# Substitutions in a minibinder against an Acinetobacter SMI1/KNR4 family protein

The target is an SMI1/KNR4 family protein from Acinetobacter.

Target sequence: MPFPLDEKFITAAEQQLGFTFPKKYKAKMQIENGGEFGISFSDEYEDGDDIEPWWLFSFQDTSDVKRTKRTMNHLIAENKTIREIEGFPENSIAIAYNHTGDYLLMRAEESLQLSEEIYLRRHEYSDFISLAANSIEDFLAQ

Starting binder sequence: MKEEIEEIREEMRRLYKEAMKILFELMREAEEDDDDDGLVKLFKARRELMEAYHEARKALEELMEQ

This is the structural model for those sequences.
Amino acid sequence: MPFPLDEKFITAAEQQLGFTFPKKYKAKMQIENGGEFGISFSDEYEDGDDIEPWWLFSFQDTSDVKRTKRTMNHLIAENKTIREIEGFPENSIAIAYNHTGDYLLMRAEESLQLSEEIYLRRHEYSDFISLAANSIEDFLAQ
Amino acid sequence: MKEEIEEIREEMRRLYKEAMKILFELMREAEEDDDDDGLVKLFKARRELMEAYHEARKALEELMEQ
Repeated sequence: MPFPLDEKFITAAEQQLGFTFPKKYKAKMQIENGGEFGISFSDEYEDGDDIEPWWLFSFQDTSDVKRTKRTMNHLIAENKTIREIEGFPENSIAIAYNHTGDYLLMRAEESLQLSEEIYLRRHEYSDFISLAANSIEDFLAQ
Repeated sequence: MKEEIEEIREEMRRLYKEAMKILFELMREAEEDDDDDGLVKLFKARRELMEAYHEARKALEELMEQ
């Protein structure tokens, strides 16, 4: 159950990572810092074949003990190892994961500004990265 | 040789996915039960498993390149 997030924690993460997050993503994370998402959470899950749950990594929130515990899966800690995975794209931050080892990521091209576009990296297709949505808002609306 | 190493990689991938599915379910249950301490342990376990898996994959790839 995600919590609202003070913007100062996003700013701190940006300073540590060296990237700036896009506006729509920051707006979403300030309302709910993390959470399970995707159409796989719909009532259509009864068959189970095409439902794919995802979780957003949180921003680290140290405002109290409960939030510190609930955000242990935060972007900084998780990306430290994820970005060392062979073939993981440069200038990219993983923002979400599933149980099969796949990641959603945001990319920066010639700046330190991460783009709104959300990309999918499938673990089983190591060099395959595809556009998943034009923004986090569009992805969550699916 | 390389065929045997590839078999190990495939089996590791299968086991990783099964273990992560279980961890994922346990994390969801801990969150629903408001079990913060359990959730912290599960987050750590998931991260450690992920790190170990990728370290092992890297070692196997280096071995294949000999």

All structures and binding outcomes described here are computed predictions, not measurements.

## Design 1: Arg28 to Glu and Asp37 to Gln

Swapped into the starting binder, our first reference, these substitutions severely impair predicted binding. In helix 1, Arg28 forms a salt bridge with target Glu36, whereas Glu28 brings two negative charges together. In helix 2, Gln37 gives up the salt bridge to target Lys69. Either change could contribute, and neither is kept.

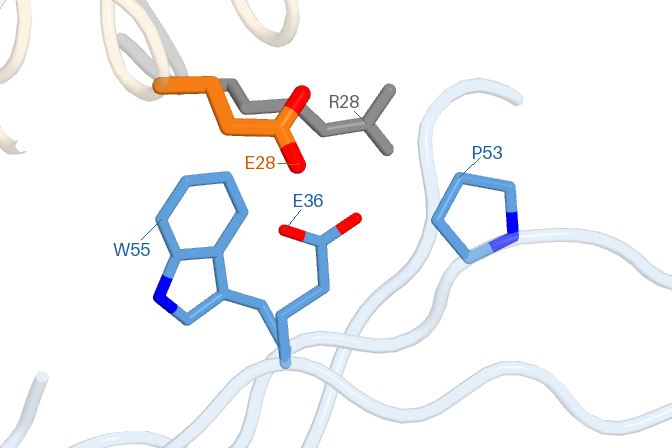
Binder Arg28 (gray, old) to Glu (orange, new), with target Glu36, Pro53 and Trp55 in blue. Here and below, any dashes link polar atoms that lie close in one sampled model; the text counts only contacts that most of the models share.

## Design 2: Lys21 to Leu and Glu31 to Asn

The predicted consequence of this helix 1 pair is preserved binding. Leu21 rests against target His99, which lysine only grazes. Asn31 keeps the hydrogen bond to the backbone of target Met1 and adds hydrogen bonding to target Arg70. The extra contacts bring no evident gain, so the reference stands.

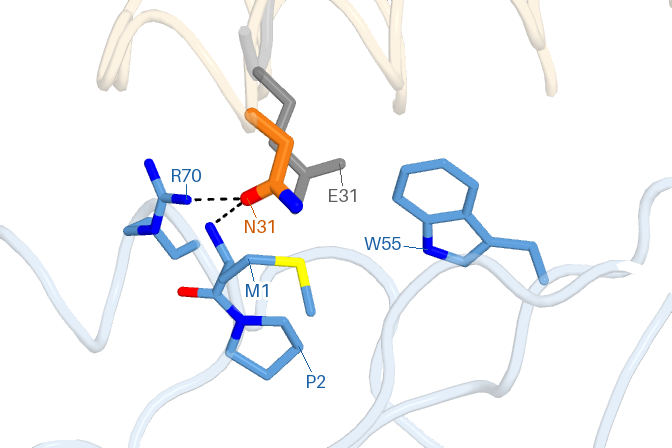
Binder Glu31 to Asn, with target Met1, Trp55 and Arg70.

## Design 3: Arg28 to Lys

The Lys28 form is predicted to perform on a par with the reference. Lysine keeps the salt bridge to target Glu36, suggesting that either positive side chain serves. Binder Phe24 shifts from target Tyr97, Asn98 and His99 toward Trp54 at no apparent net cost. Arg28 stays.

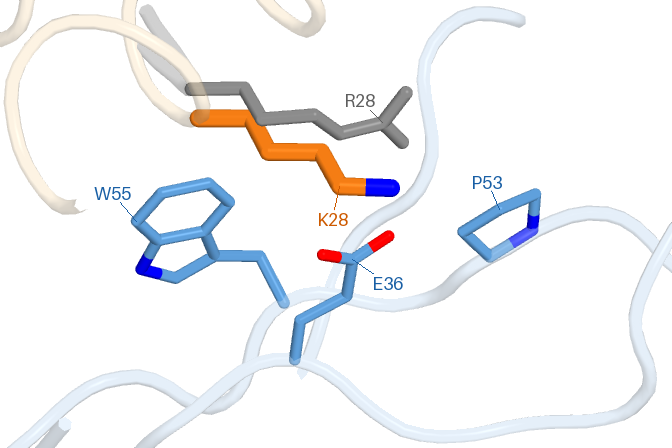
Binder Arg28 to Lys, with target Glu36, Pro53 and Trp55.

## Design 4: Arg28 to Glu and Asp36 to Tyr

Placed in the reference, these substitutions sharply reduce predicted binding and are discarded. The binder cannot be positioned reliably, so its new contacts are unknown. The original residues pair with opposite charges on the target, Arg28 with Glu36 and Asp36 with Lys66 and Arg70, making lost charge complementarity a plausible cause.

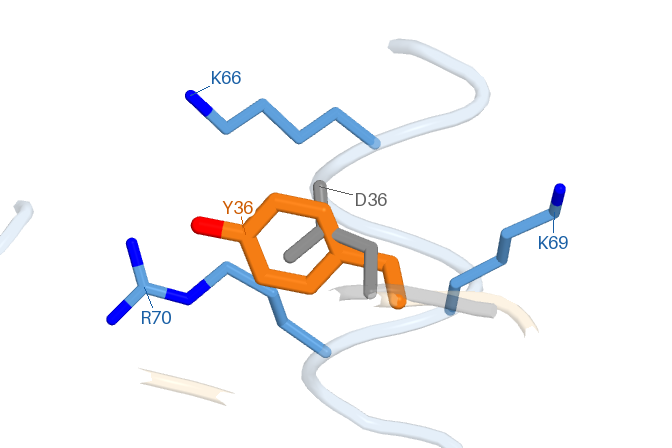
Binder Asp36 to Tyr, with target Lys66, Lys69 and Arg70.

## Design 5: Glu51 to Asn

The expected result of Glu51 to Asn is unchanged binding. The shorter side chain, in helix 2, still lies against target Thr81 but no longer hydrogen bonds to it. That bond appears dispensable, and the reference remains.

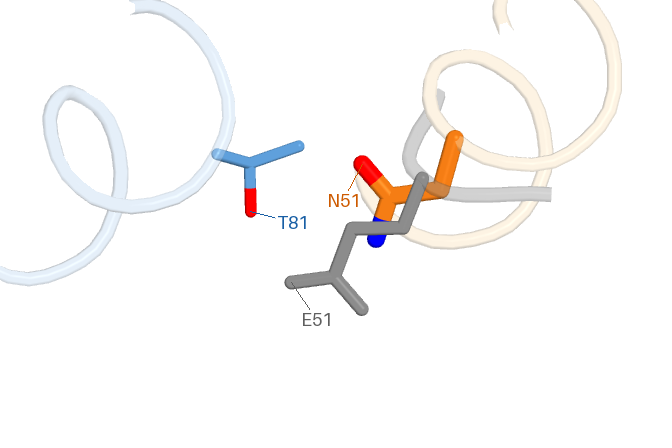
Binder Glu51 to Asn, with target Thr81.

## Design 6: Leu39 to Arg

Against the target, the Arg39 form is predicted to perform far worse than the reference. Leu39, early in helix 2, only brushes target Arg70, and the variant yields no dependable model of the complex. Arginine may be repelled by the positive patch around target Arg70, or may disturb the binder's fold. Leucine stays.

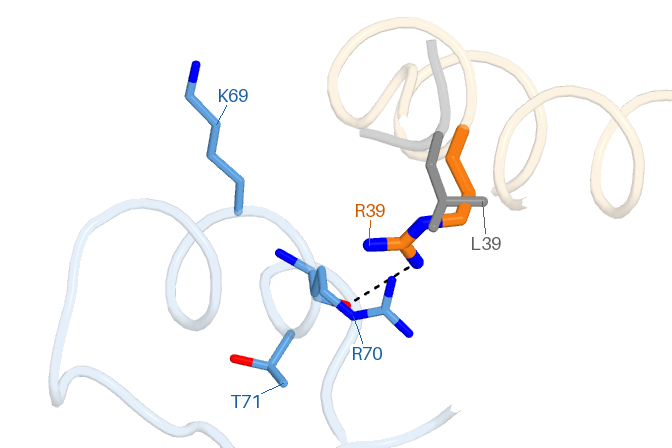
Binder Leu39 to Arg, with target Lys69, Arg70 and Thr71.

## Design 7: Arg47 to Leu

Introduced into the reference, Arg47 to Leu does not appreciably alter predicted binding. This helix 2 position trades a salt bridge with target Glu78 for packing against target Thr81. Farther along, binder His54 gains a hydrogen bond to the backbone of target Ile85, while binder Tyr53 and Arg57 leave target His123. Gains and losses may cancel, and Arg47 is retained.

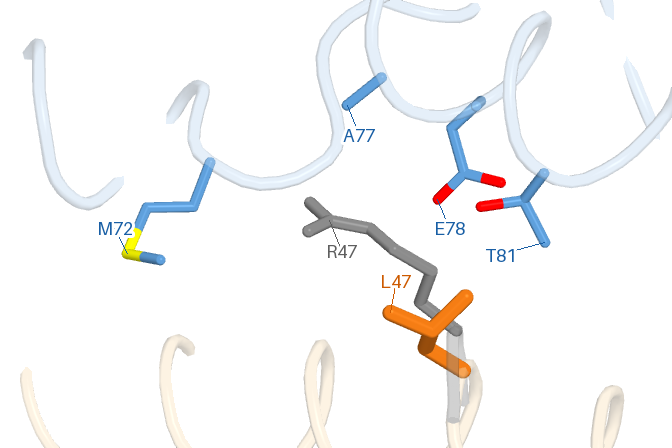
Binder Arg47 to Leu, with target Met72, Glu78 and Thr81.

## Design 8: Phe24 to Ile and Met50 to Val

The predicted consequence of this pair is strengthened binding. In helix 1, Phe24 spreads across target Pro53, Trp55, Tyr97, Asn98 and His99, while the smaller Ile24 sits against Trp55 and His99. In helix 2, Met50 lies against target Thr81, which Val50 scarcely reaches.

The sparser contacts do not explain the gain. Compact hydrophobic side chains may let the helices seat more comfortably, but neither substitution can be credited alone. Both enter the new reference.

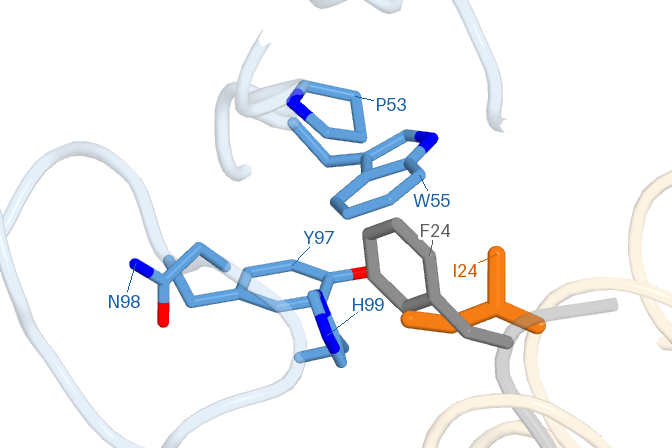
Binder Phe24 to Ile, with target Trp55, Tyr97 and His99.

## Design 9: Tyr16 to Phe

The Phe16 form is predicted to bind better than the reference. Tyr16, in helix 1, skims the target loop of His99, Thr100 and Gly101, whereas phenylalanine settles against Gly101. Removing the hydroxyl plausibly lets the ring approach without burying a polar group. The gain comes despite a lost salt bridge between binder Arg13 and target Glu124, and Phe16 is carried forward.

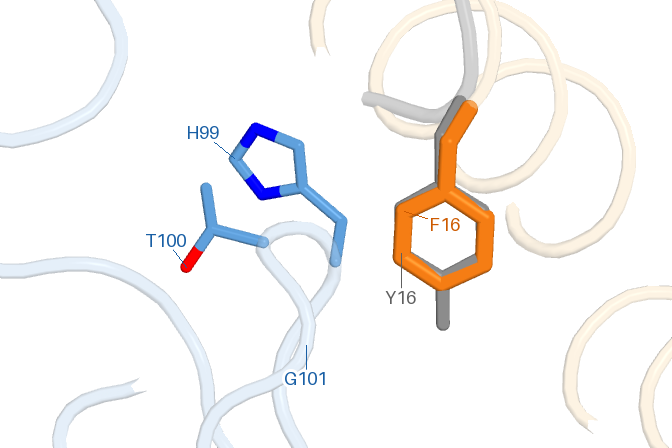
Binder Tyr16 to Phe, with target His99, Thr100 and Gly101.

## Design 10: Asp36 to Pro and Arg47 to Lys

Swapped into the reference, these substitutions greatly impair predicted binding. Pro36 still touches target Lys69 but cannot form aspartate's salt bridges to target Lys66 and Arg70. Lys47 still touches target Thr81 but loses arginine's salt bridge to target Glu78 and hydrogen bond to the backbone of target Met72. Either set of losses could be responsible, and the pair is dropped.

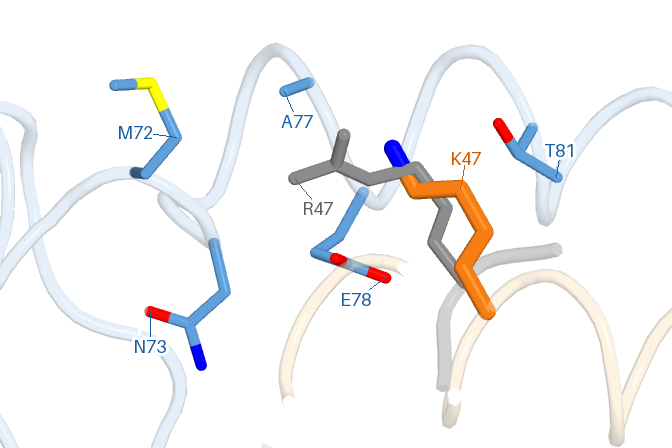
Binder Arg47 to Lys, with target Met72, Glu78 and Thr81.

## Design 11: Tyr53 to Glu

The computed effect of Tyr53 to Glu is weakened binding. From helix 2, both side chains hydrogen bond to target His123, but only tyrosine also packs against it. Binder Arg57 loses its contact with that histidine too. Packing seems to supply something the hydrogen bond alone cannot, and Tyr53 stays.

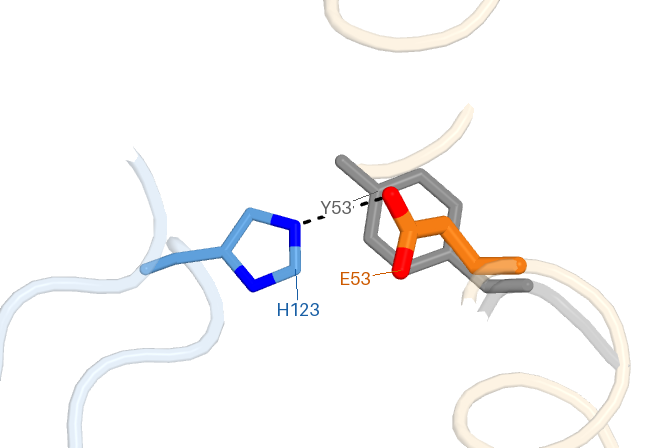
Binder Tyr53 to Glu, with target His123.

## Design 12: Asp37 to Tyr and Glu51 to Ser

This form is predicted to perform worse than the reference and is set aside. Tyr37 gives up the salt bridge to target Lys69 and finds no lasting contact in exchange. The small Ser51 hardly reaches target Thr81, against which glutamate rests. The two effects cannot be separated here.

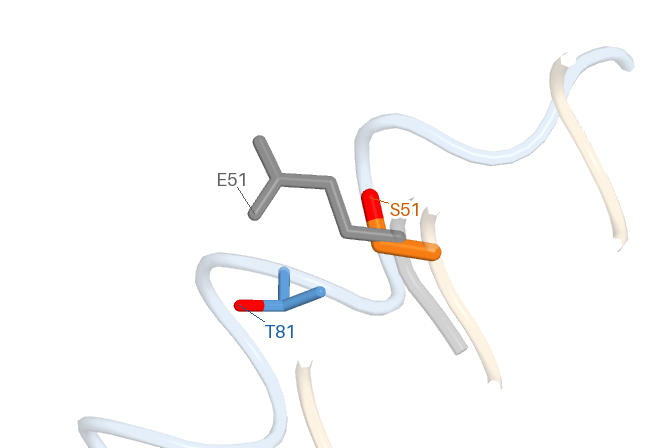
Binder Glu51 to Ser, with target Thr81.

## Design 13: Glu51 to Ile and Met64 to Ile

Added to the reference, these substitutions impair predicted binding. Ile51 maintains contact with target Thr81, and position 64 has no stable target contact before or after, so the contacts offer no explanation. Two beta-branched residues may make helix 2 less stable. Neither is kept.

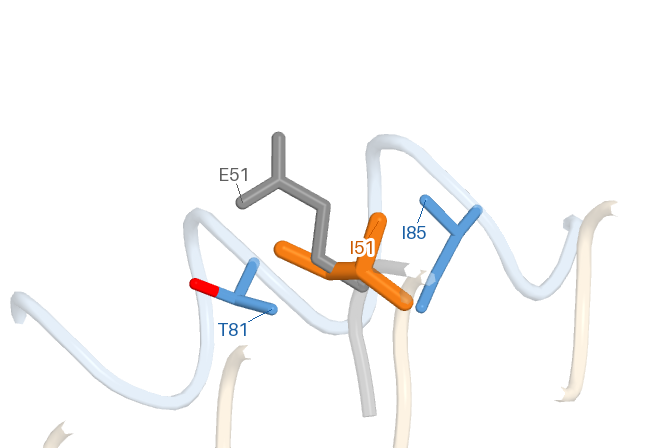
Binder Glu51 to Ile, with target Thr81 and Ile85.

## Design 14: Arg47 to Lys and Lys58 to Val

The predicted consequence of this pair is much weaker binding, and the reference stands. Lys47 hydrogen bonds to target Thr81 and the backbone of target Ala77, but again loses the target's Glu78 and Met72. Val58 removes only a glancing contact with target Glu86.

Both Lys47 designs fare badly, which casts suspicion on lysine without isolating it. The missing salt bridge is unlikely to be the whole reason, since Leu47 loses it harmlessly in the starting binder.

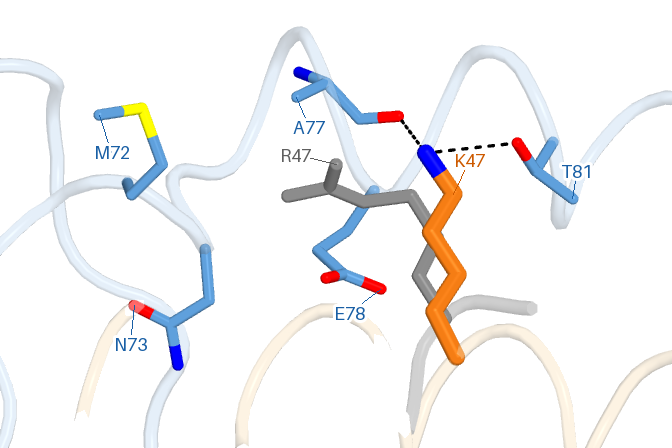
Binder Arg47 to Lys, with target Met72, Ala77, Glu78 and Thr81.

## Design 15: Lys17 to Val

The Val17 form is expected to bind about as well as the reference. This helix 1 position stays against target Thr100 but loses salt bridges to target Asp47 and Glu124. Binder Arg13 takes up the pairing with Glu124, which may compensate. Lys17 is retained.

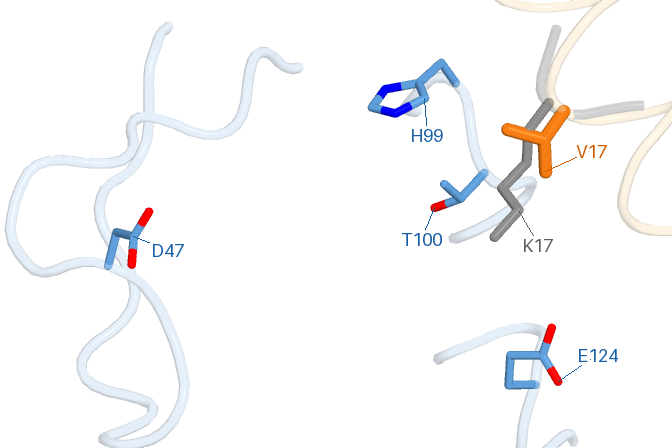
Binder Lys17 to Val, with target Asp47, Thr100 and Glu124.

## Design 16: Asp37 to Asn

Placed in the reference, Asp37 to Asn leaves predicted binding essentially unaltered and is not adopted. A hydrogen bond to target Lys69 replaces the salt bridge, so the charge appears optional here. This points toward Glu28 as the larger problem in design 1, although glutamine at 37 is not tested alone.

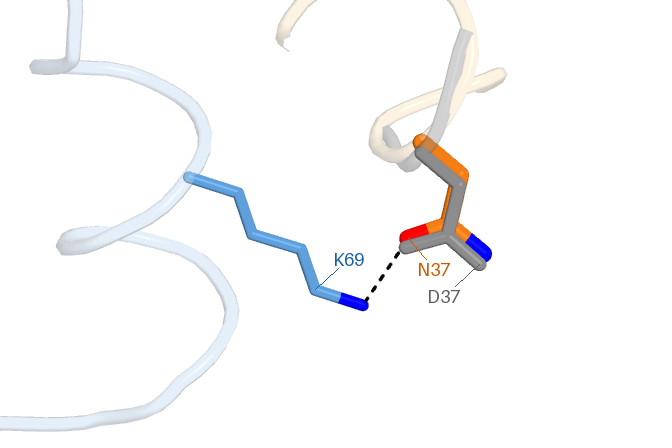
Binder Asp37 to Asn, with target Lys69.

## Design 17: Arg13 to Tyr and Lys21 to Glu

The computed result of this helix 1 pair is stronger binding. Where Arg13 touches only target Glu124, Tyr13 lies against target Thr100, His123 and Glu124 and hydrogen bonds to the Thr100 backbone. Glu21, like lysine, merely grazes target His99, and binder Lys17 loses its salt bridge to Glu124. The contacts suggest tyrosine as the source of the gain, but the charge reversal may also contribute. Both join the reference.

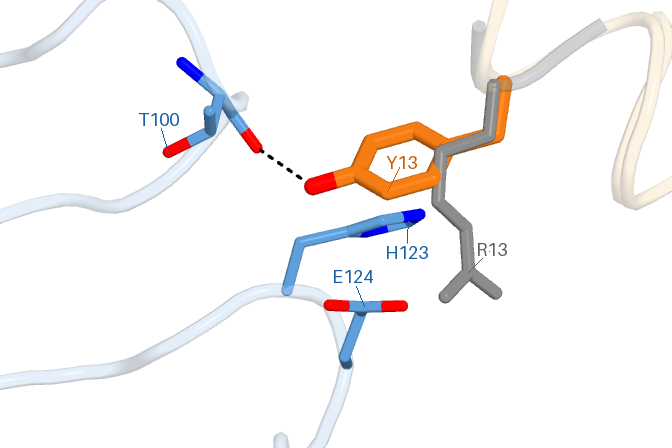
Binder Arg13 to Tyr, with target Thr100, His123 and Glu124.

## Design 18: Tyr13 to Ser and Val50 to Ile

Against the target, this form is predicted to perform far worse than the reference. Ser13 hydrogen bonds to target Glu124 but loses the ring's packing and the bond to target Thr100. Ile50, like valine, only skims target Thr81 and Tyr103, while binder Arg47 packs less closely with target Glu78. Loss of the ring is the likelier cause, though the extra bulk at 50 cannot be excluded. Neither substitution is kept.

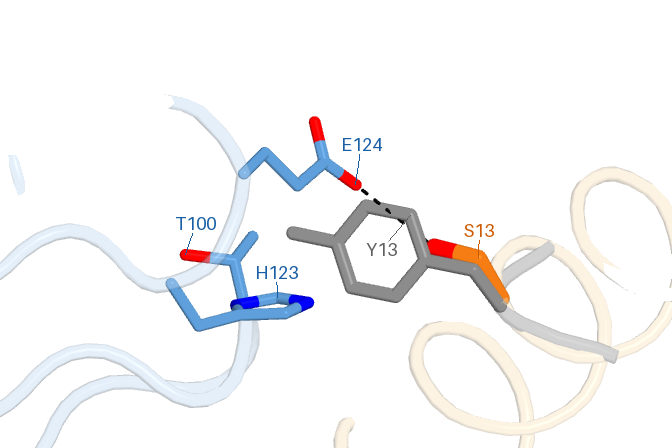
Binder Tyr13 to Ser, with target Thr100, His123 and Glu124.

## The final design

The best binder is design 17, which carries Arg13 to Tyr, Tyr16 to Phe, Lys21 to Glu, Phe24 to Ile and Met50 to Val. It is predicted to bind far better than the starting binder, and its interface is modelled with confidence.

Final sequence: MKEEIEEIREEMYRLFKEAMEILIELMREAEEDDDDDGLVKLFKARRELVEAYHEARKALEELMEQ

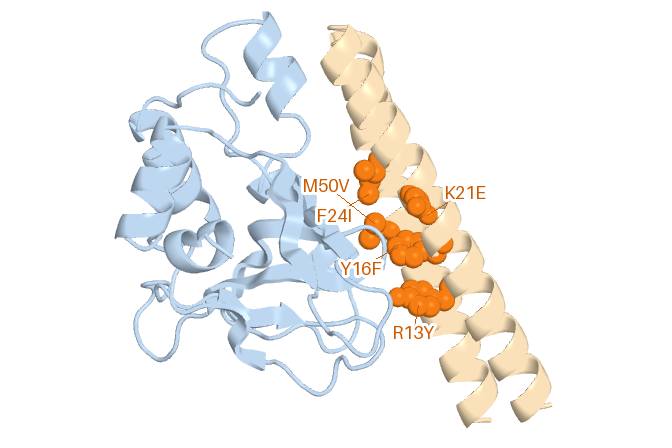
The final complex, with the target pale blue, the binder pale orange and the side chains that differ from the start as orange spheres.

## What this target wants from a binder

Along helix 1, the predictions favor aromatic and hydrophobic packing: binder Tyr13 against target Thr100, His123 and Glu124, Phe16 against target Gly101, and Met20 and Ile24 against target His99. Only Phe16 is shown to help on its own; Tyr13 is favored together with Glu21, and Ile24 with Val50.

Toward the turn between the helices, they favor complementary charge: arginine or lysine at binder position 28 for target Glu36, and acidic residues at 34 and 36 for target Lys66 and Arg70. Position 37 accepts aspartate or asparagine opposite target Lys69.

Along helix 2, the favored design keeps hydrophobic Val40 and Phe43 on target Met72, Arg46 and Arg47 paired with target Glu78, and the Tyr53 ring on target His123. Valine at 17, leucine at 47 and asparagine at 51 are tolerated where tested.

The predictions argue directly against binder Arg39 and Glu53. Through paired substitutions only, they also discourage Glu28, Lys47, a small residue at 13 and removal of the charge at 36. Additional contacts alone do not guarantee better predicted binding.